Mutations in a nanobody designed against ribosomal protein bL21

The starting design was a nanobody (VHH) modelled against strands and loops of large ribosomal subunit protein bL21 from Pseudarthrobacter chlorophenolicus. All structures and binding effects here were computed, not measured.

Target sequence: MVYAIVRAGGRQEKVSVGDFVTLNRVAGGAGSTIELPALLLVDGDKITTAAADLAKVTVTAEILQDLRGPKIVIQKFKNKTGYKKRQGHRQELTKVKITGIK

Starting design: EVQLLESGGGEVQPGGSLRLSCAASGFTFSKYFMSWYRQAPGKQREWVSVISTGGSTGYAESVKGRFTISRDNAKNTLYLQMSSLRAEDTAVYYCVRLYLKGYPGADDPHDYWGQGTLVTVKP

Here is the predicted structure of the unmutated complex.
């Protein structure tokens, strides 16, 4: 039984094989495979944190789909005349499935 | 019912030491991997250290040699001994009970987080 902590974008994620993880948008279409750098590997009671050993660890994920985050409505007021302007914004995200940790 | 209560944070000078404690209740403490995470102002949470049920430990590269995680299963308490503290160690430190798929307690699929305790290393 194995899990890893990986760095994906500016975040750290705790993952096991079969997990679904939402990342900031990454290049590649659905079905593409990407690798995520590991910061920690746990295999049963064995814990690996040495950089040289972690460099050999491969965490693979399959891109499932591009997603957009929740729509954020930004309401802007220009001076005190009561003018309103609304802008929509959504984060660009990618859903992946962790397919291997070795 | 799961409770994790951190203590021991405060202000310290560079090069100083602090010991963080986390009192755990509402679960069988000895059956869970436990971890420390931290979050500096304006930064994402990051993993600091982990300890297995059997006492094996792991540390983030940035804290190796300076921090020591330990547990006392008789007292249901997790510890983080911090030494040689630096300004970049300033953060809120969180005690975490880890969900690990396939381990005892796997029918509760949540990591549980304490409220955090603030450590400030004055420049």
């Amino acid at each position: 039984m194995v899990y890893a902590i990986v760095r994906a974008g500016g975040r750290q994620e705790k993952v096991s094989v079969g997990d679904f993880v939402t990342l900031n948008r990454v290049a590649g279409g659905a079905g593409s495979t990407i690798e995520l750098p590991a910061l920690l590997l746990v295999d049963g009671d064995k814990i690996t944190t040495a950089a040289a050993d972690l460099a050999k660890v491969t965490v693979t994920a399959e891109i499932l789909q591009d997603l957009r985050g929740p729509k954020i409505v930004i309401q802007k007021f220009k001076n005190k005349t009561g003018y309103k302007k609304r802008q929509g914004h959504r984060q660009e995200l990618t859903k992946v499935k962790i397919t291997g940790i070795k | 019912e799961v409770q994790l209560l951190e203590s021991g944070g405060g202000e310290v000078q560079p090069g100083g030491s602090l010991r963080l404690s986390c009192a755990a209740s509402g679960f069988t403490f000895s059956k869970y991997f436990m971890s420390w995470y931290r979050q500096a102002p304006g930064k994402q949470r990051e993993w600091v250290s982990v300890i297995s049920t059997g006492g094996s430990t792991g540390y983030a590269e940035s804290v190796k040699g300076r921090f020591t995680i330990s547990r006392d299963n008789a007292k249901n308490t997790l510890y983080l001994q911090m030494s040689s503290l630096r300004a970049e160690d300033t953060a809120v430190y969180y005690c975490v009970r880890l969900y690990l798929k396939g381990y005892p307690g796997a029918d509760d699929p949540h990591d549980y987080w304490g409220q955090g305790t603030l450590v400030t290393v004055k420049p």

Numbering runs sequentially along each chain, not by an antibody scheme. Binder F33 in CDR1, framework W47 and CDR2's V50 covered a hydrophobic patch formed by target I5, L40, V42 and I47, and W47 also made a backbone hydrogen bond to target Q12. In CDR2, S52 and S56 hydrogen-bonded to target D45, while framework K64 bonded to target T49. CDR3 surrounded target K14 with L98, the Y99 backbone and a salt bridge from D111. Binder L100 lay against target Y3, and binder Y103 against target M1 and G44. This design was the first baseline.

H110F, in CDR3, left predicted affinity about the same. Neither ring kept steady contact with the target. Elsewhere, binder K101 replaced Y103 against target M1, Y103 moved its hydrogen bond from target G44 to D45, and binder K64 lost a bond to target T49. The mutation was not kept.

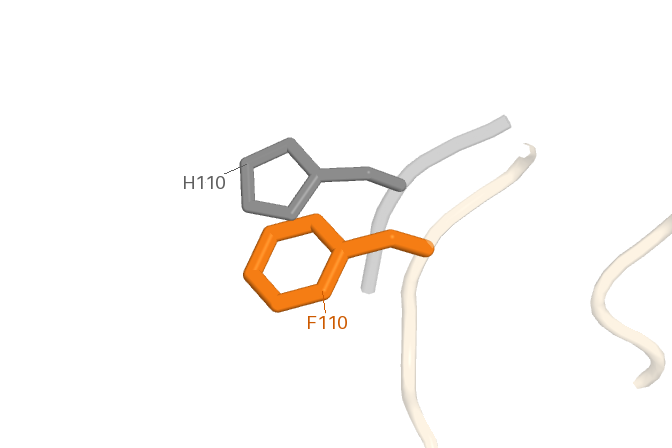
The site of H110F, with the old side chain gray and the new one orange; target residues, blue in close-ups, are too distant to appear here. In every panel, a dashed line is a polar contact in that particular model; the text follows the consensus of the predictions, so the two can differ.

S56R, in CDR2, was predicted to diminish binding greatly. The serine had bonded to both the side chain and backbone of target D45 while resting on target I47, and the mutant could not be placed reliably. Although arginine can pair with aspartate, it was probably too long for a spot suited to a small hydroxyl.

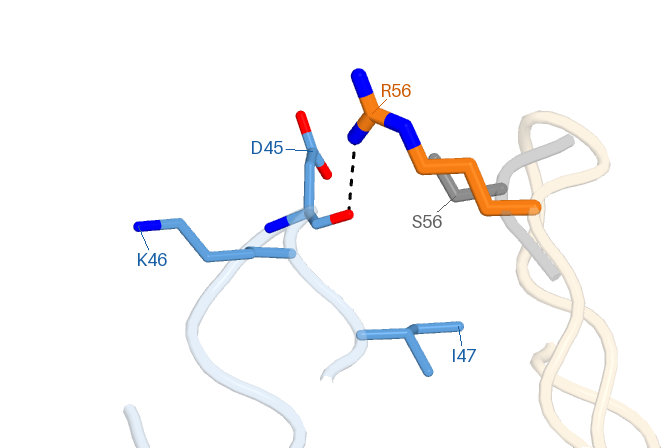
S56R beside target D45, K46 and I47.

S52K with S56L gave a large predicted loss. Both CDR2 hydroxyls that had bonded to target D45 were gone, and no dependable pose emerged. Losing that polar anchor was a plausible cause, though the two mutations were not separated.

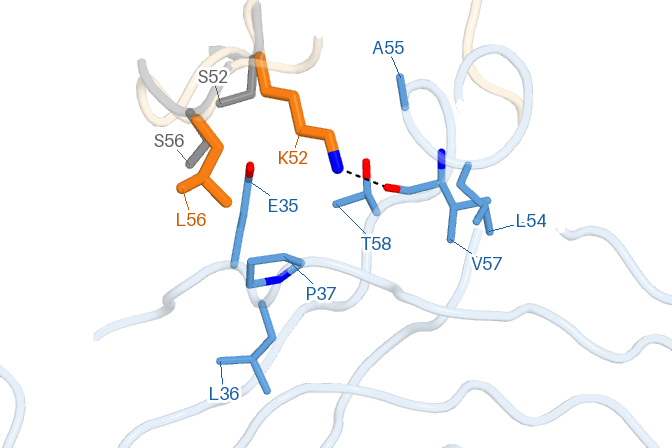
S52K and S56L with target E35, L36, P37 and L54, the old binder overlaid on the new pose.

The CDR3 mutant Y99P with Y103S was expected to be a far weaker binder. Its placement was uncertain. Y99 had made a backbone hydrogen bond to target K14, which proline, rigid and lacking an amide hydrogen, may have disrupted. Serine also removed the ring that had covered target M1 and G44.

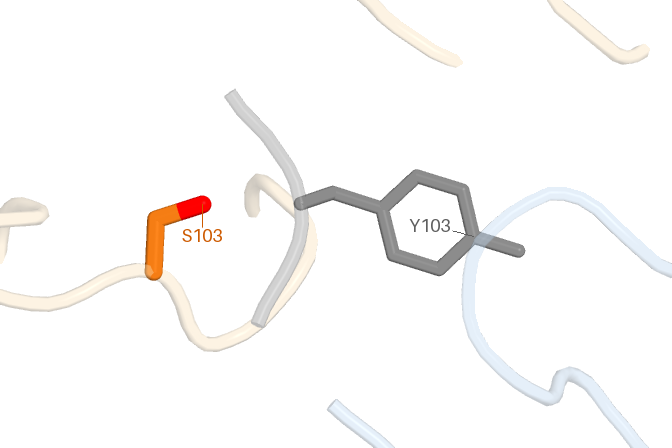
Y103S, with the old binder overlaid on the new pose and no target residue near enough to draw.

L100F with Y103S, also in CDR3, gave a slight predicted gain. Leucine had touched only target Y3, whereas phenylalanine reached target K14 and V42 as well, perhaps offsetting the loss of steady contact at position 103. Binder F33 gained target I47 and binder K101 settled against target M1 and Y3, while binder L98 left target K14 and binder K64 lost a bond to target T49. Both mutations entered the baseline.

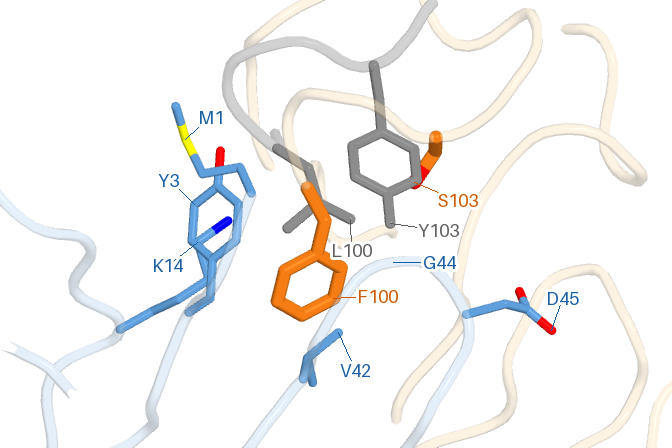
L100F and Y103S among target M1, Y3, K14, V42 and G44.

With F33E, in CDR1, predicted affinity was much lower. The phenyl ring had lain across target V42, D45 and I47, and the mutant found no convincing fit. Glutamate would have put a negative charge against hydrophobic side chains and beside an aspartate, both likely unfavorable.

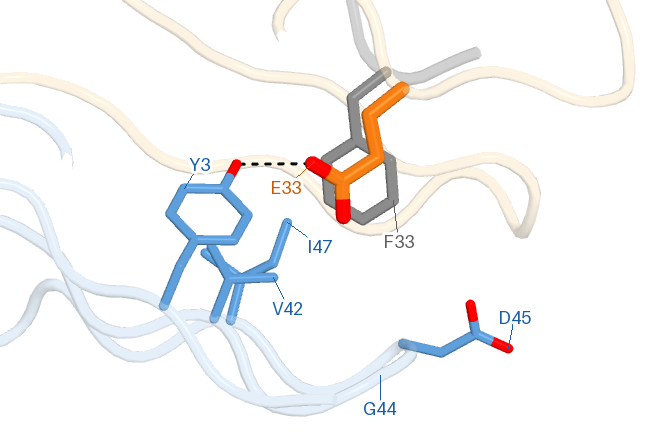
F33E with target Y3, V42, D45 and I47.

Y99I with F100P made a far poorer predicted binder, whose position on the target was unresolved. Proline removed the ring spanning target Y3, K14 and V42, and may also have bent CDR3 where residue 99 bonded to target K14.

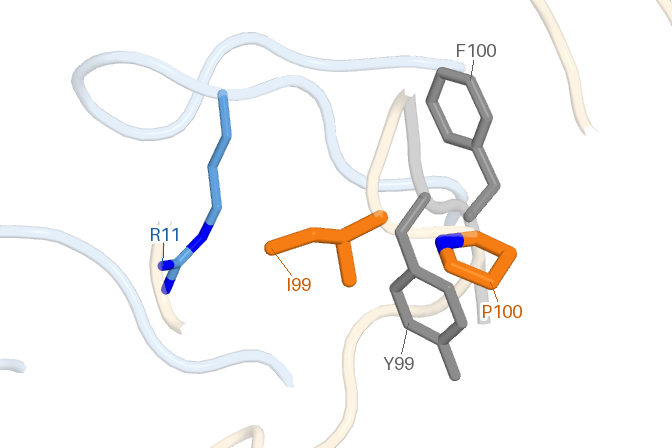
Y99I and F100P near target R11, the old binder superposed on the new pose.

Y99I with K101R was predicted to diminish binding. Isoleucine kept the backbone bond to target K14. Arginine kept the lysine's packing and backbone bond with target Y3, lost target M1 and formed a salt bridge to target D19, while binder P104 met target G44. These contacts did not readily explain the loss, and the baseline stood.

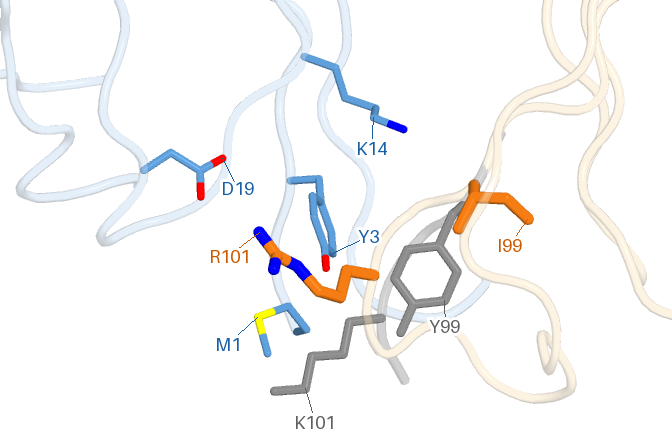
Y99I and K101R with target M1, Y3, K14 and D19.

Pairing S56R with Y99I brought a large predicted loss. In this baseline S56 only grazed target D45 and I47, yet the mutant had no trustworthy pose. That agreed with the result for S56R alone, although Y99I may have contributed.

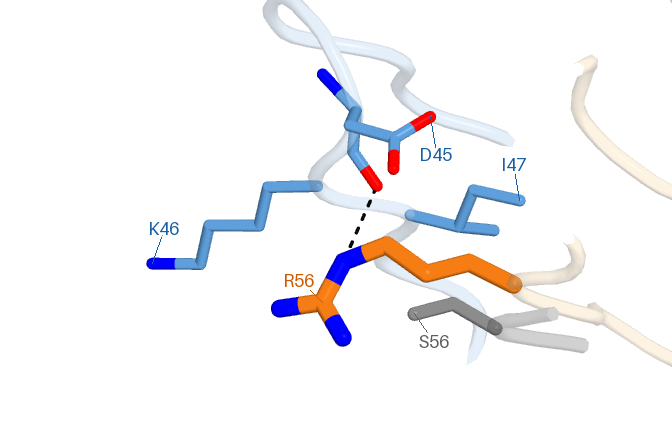
S56R and the neighboring target D45, K46 and I47.

G54Y with S56V, both in CDR2, left predicted binding essentially unchanged. The nanobody, however, sat differently. G54 had made a backbone bond to target D45, but the tyrosine lay on target Q65 and bonded to the backbone of target D66, and the valine touched target A30. This said little about whether the original site would accept either residue, and neither was kept.

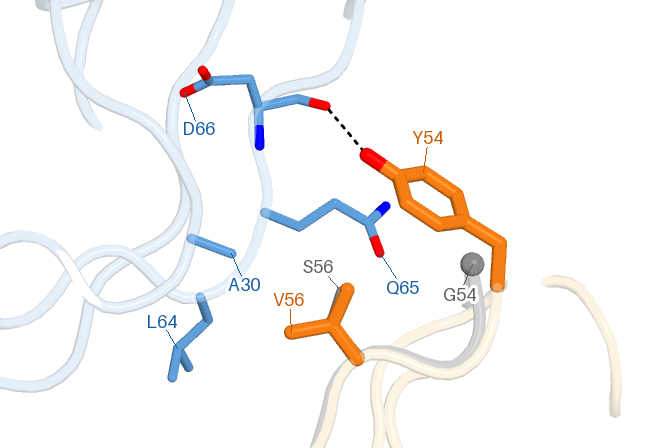
G54Y and S56V with target A30, Q65 and D66, the old binder overlaid on the new pose.

S56G with K101G was expected to be a much weaker binder, and its docking was uncertain. The lysine side chain that had rested on target M1 and Y3 was gone, and glycines may have made both CDR2 and CDR3 more flexible.

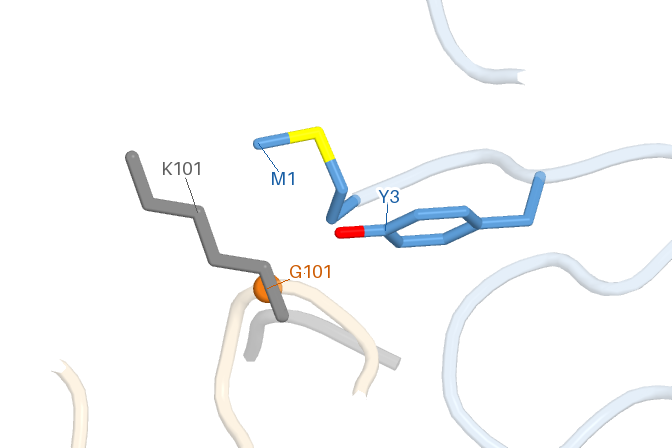
K101G beside target M1 and Y3.

For F33H with V50S, predicted affinity was far lower. The original residues had together covered target L40, V42 and I47, and no reliable complex was modelled without them. More polar replacements probably matched this greasy surface poorly.

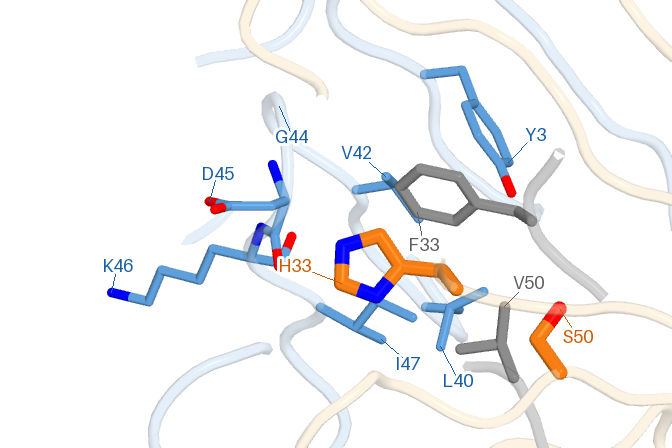
F33H and V50S with target L40, V42, D45 and I47.

S56K with F100P was predicted to diminish binding sharply. The light contact of S56 with target D45 and I47 and the packing of F100 on target Y3, K14 and V42 gave way to an ill-defined pose. Either the long cation or the proline could have been responsible.

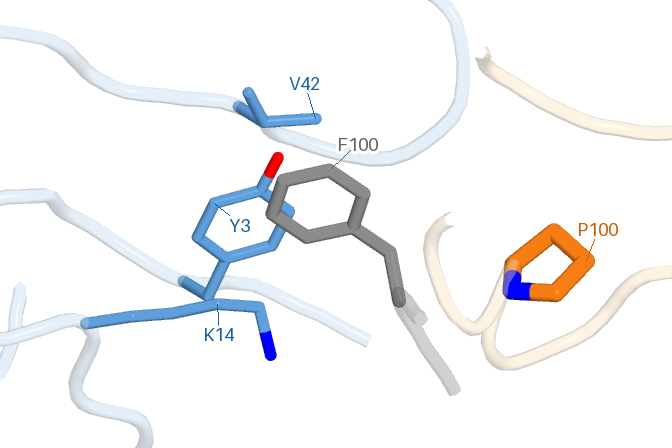
F100P with target Y3, K14 and V42.

Y99Q with K101L made a much poorer predicted binder, with no settled placement. Both new residues could in principle have kept the backbone bonds to target K14 and Y3, so the old side chains may have mattered for packing or for the shape of CDR3.

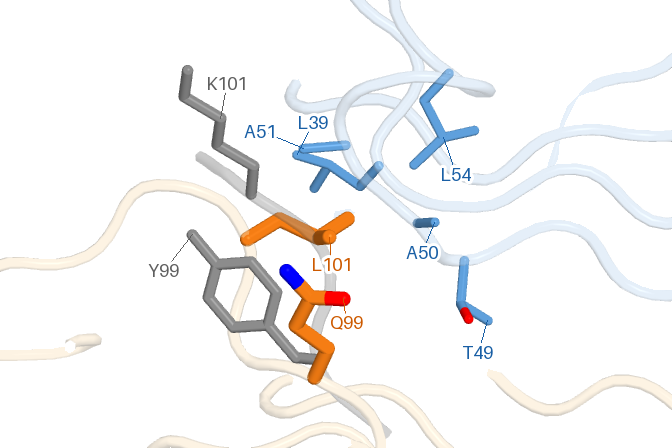
Y99Q and K101L near target L39, T49 and A50, the old binder superposed on the new pose.

F100L with P109E, in CDR3, was predicted to boost binding. The restored leucine lay on target M1 and Y3, giving up target K14 and V42, and binder L98 returned to target K14. Binder S56 and K64 regained hydrogen bonds to the target's D45 backbone and T49, respectively. Binder F33 lost target I47, and binder K101 lost target M1 and its backbone bond to target Y3. Position 109 had no steady contact before or after, so any contribution was presumably indirect, through loop shape or charge. The pair became the baseline.

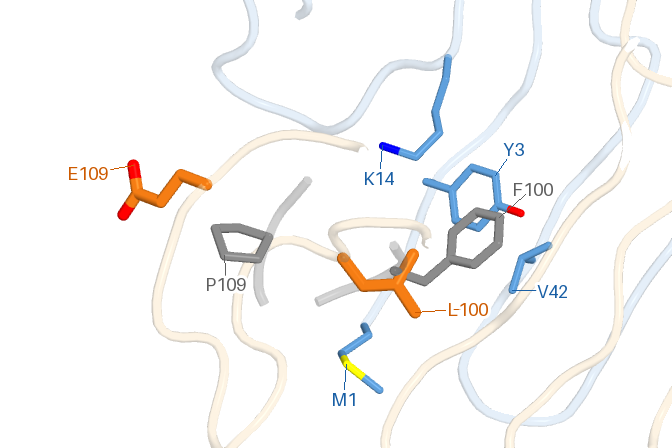
F100L and P109E with target M1, Y3, K14 and V42.

G105Y, in CDR3, gave a slight predicted gain and was carried forward. Neither residue steadily touched the target, so contacts did not explain the result. Replacing glycine may have restrained the loop.

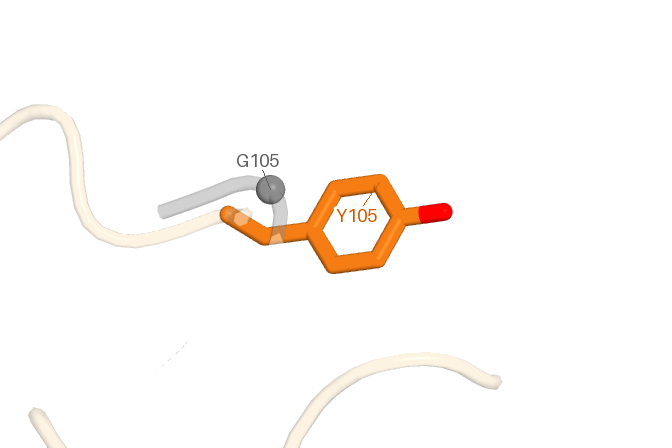
The site of G105Y, with no target residue close enough to draw.

S56R with L100F was expected to be a far weaker binder. The nanobody shifted to another pose. Position 56 traded target D45 and I47 for A30 and Q65, and position 100 traded target M1 and Y3 for F20, V21, L64 and K95. Since phenylalanine had fitted the original site earlier, arginine was the likelier cause.

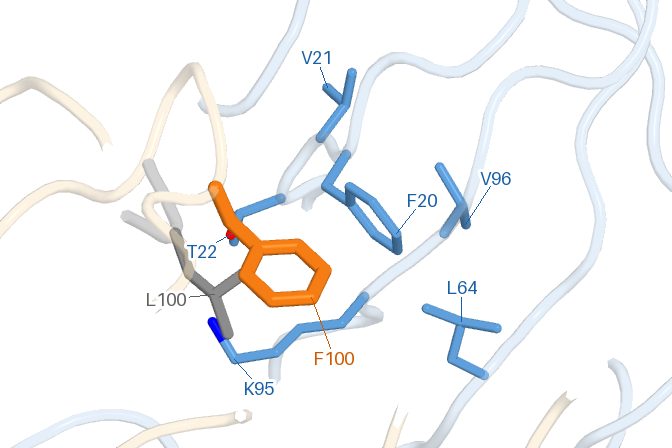
L100F with target F20, V21, L64 and K95, the old binder overlaid on the new pose.

T57F with G58W, in CDR2, produced a large predicted loss. Both original residues had brushed target I47, and G58 also target T49, but the mutant could not be positioned with confidence. There was probably too little room for two aromatic side chains.

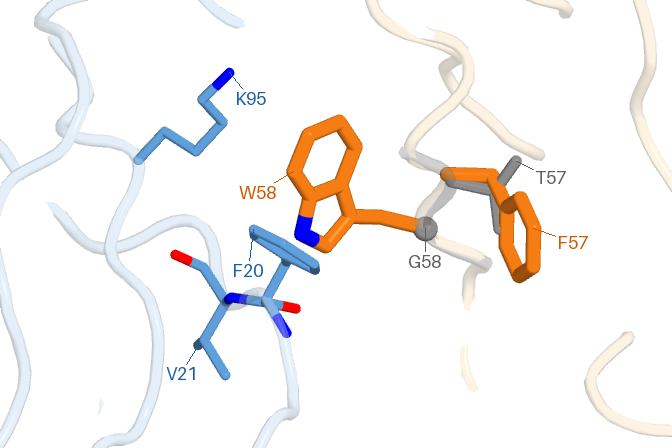
T57F and G58W near target F20, V21 and K95, the old binder superposed on the new pose.

The best design overall carried Y103S, G105Y and P109E, with position 100 back at leucine. Its predicted affinity was much higher than that of the start, and its interface was modelled with confidence. None of the three new side chains made steady target contact. Instead, binder K101 now rested on target S16, bonded to the backbone of target V17 and formed a salt bridge with target D19, while framework Q44 met target R11.

Final design: EVQLLESGGGEVQPGGSLRLSCAASGFTFSKYFMSWYRQAPGKQREWVSVISTGGSTGYAESVKGRFTISRDNAKNTLYLQMSSLRAEDTAVYYCVRLYLKGSPYADDEHDYWGQGTLVTVKP

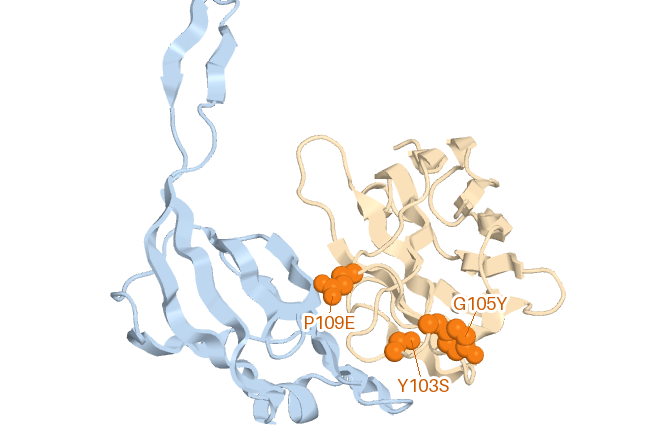
The whole final complex, with the target pale blue, the binder pale orange and the Y103S, G105Y and P109E side chains as orange spheres.

For this target, the predictions favored hydrophobic binder residues F33, W47 and V50 over target I5, L40, V42 and I47, with small hydroxyls at binder 52 and 56 for target D45 and binder K64 bonding to target T49. In CDR3 they favored L98, the Y99 backbone and acidic D111 around target K14, leucine or phenylalanine at 100 against target Y3, and lysine at 101. The room for change lay mainly in CDR3 positions with no steady contact in the final complex. The predictions disfavored a negative charge at 33 and arginine at 56. On the evidence of paired mutations only, they also disfavored proline at 99 or 100, other replacements of Y99 or K101, a polar residue at 50 and bulky rings at 57 and 58.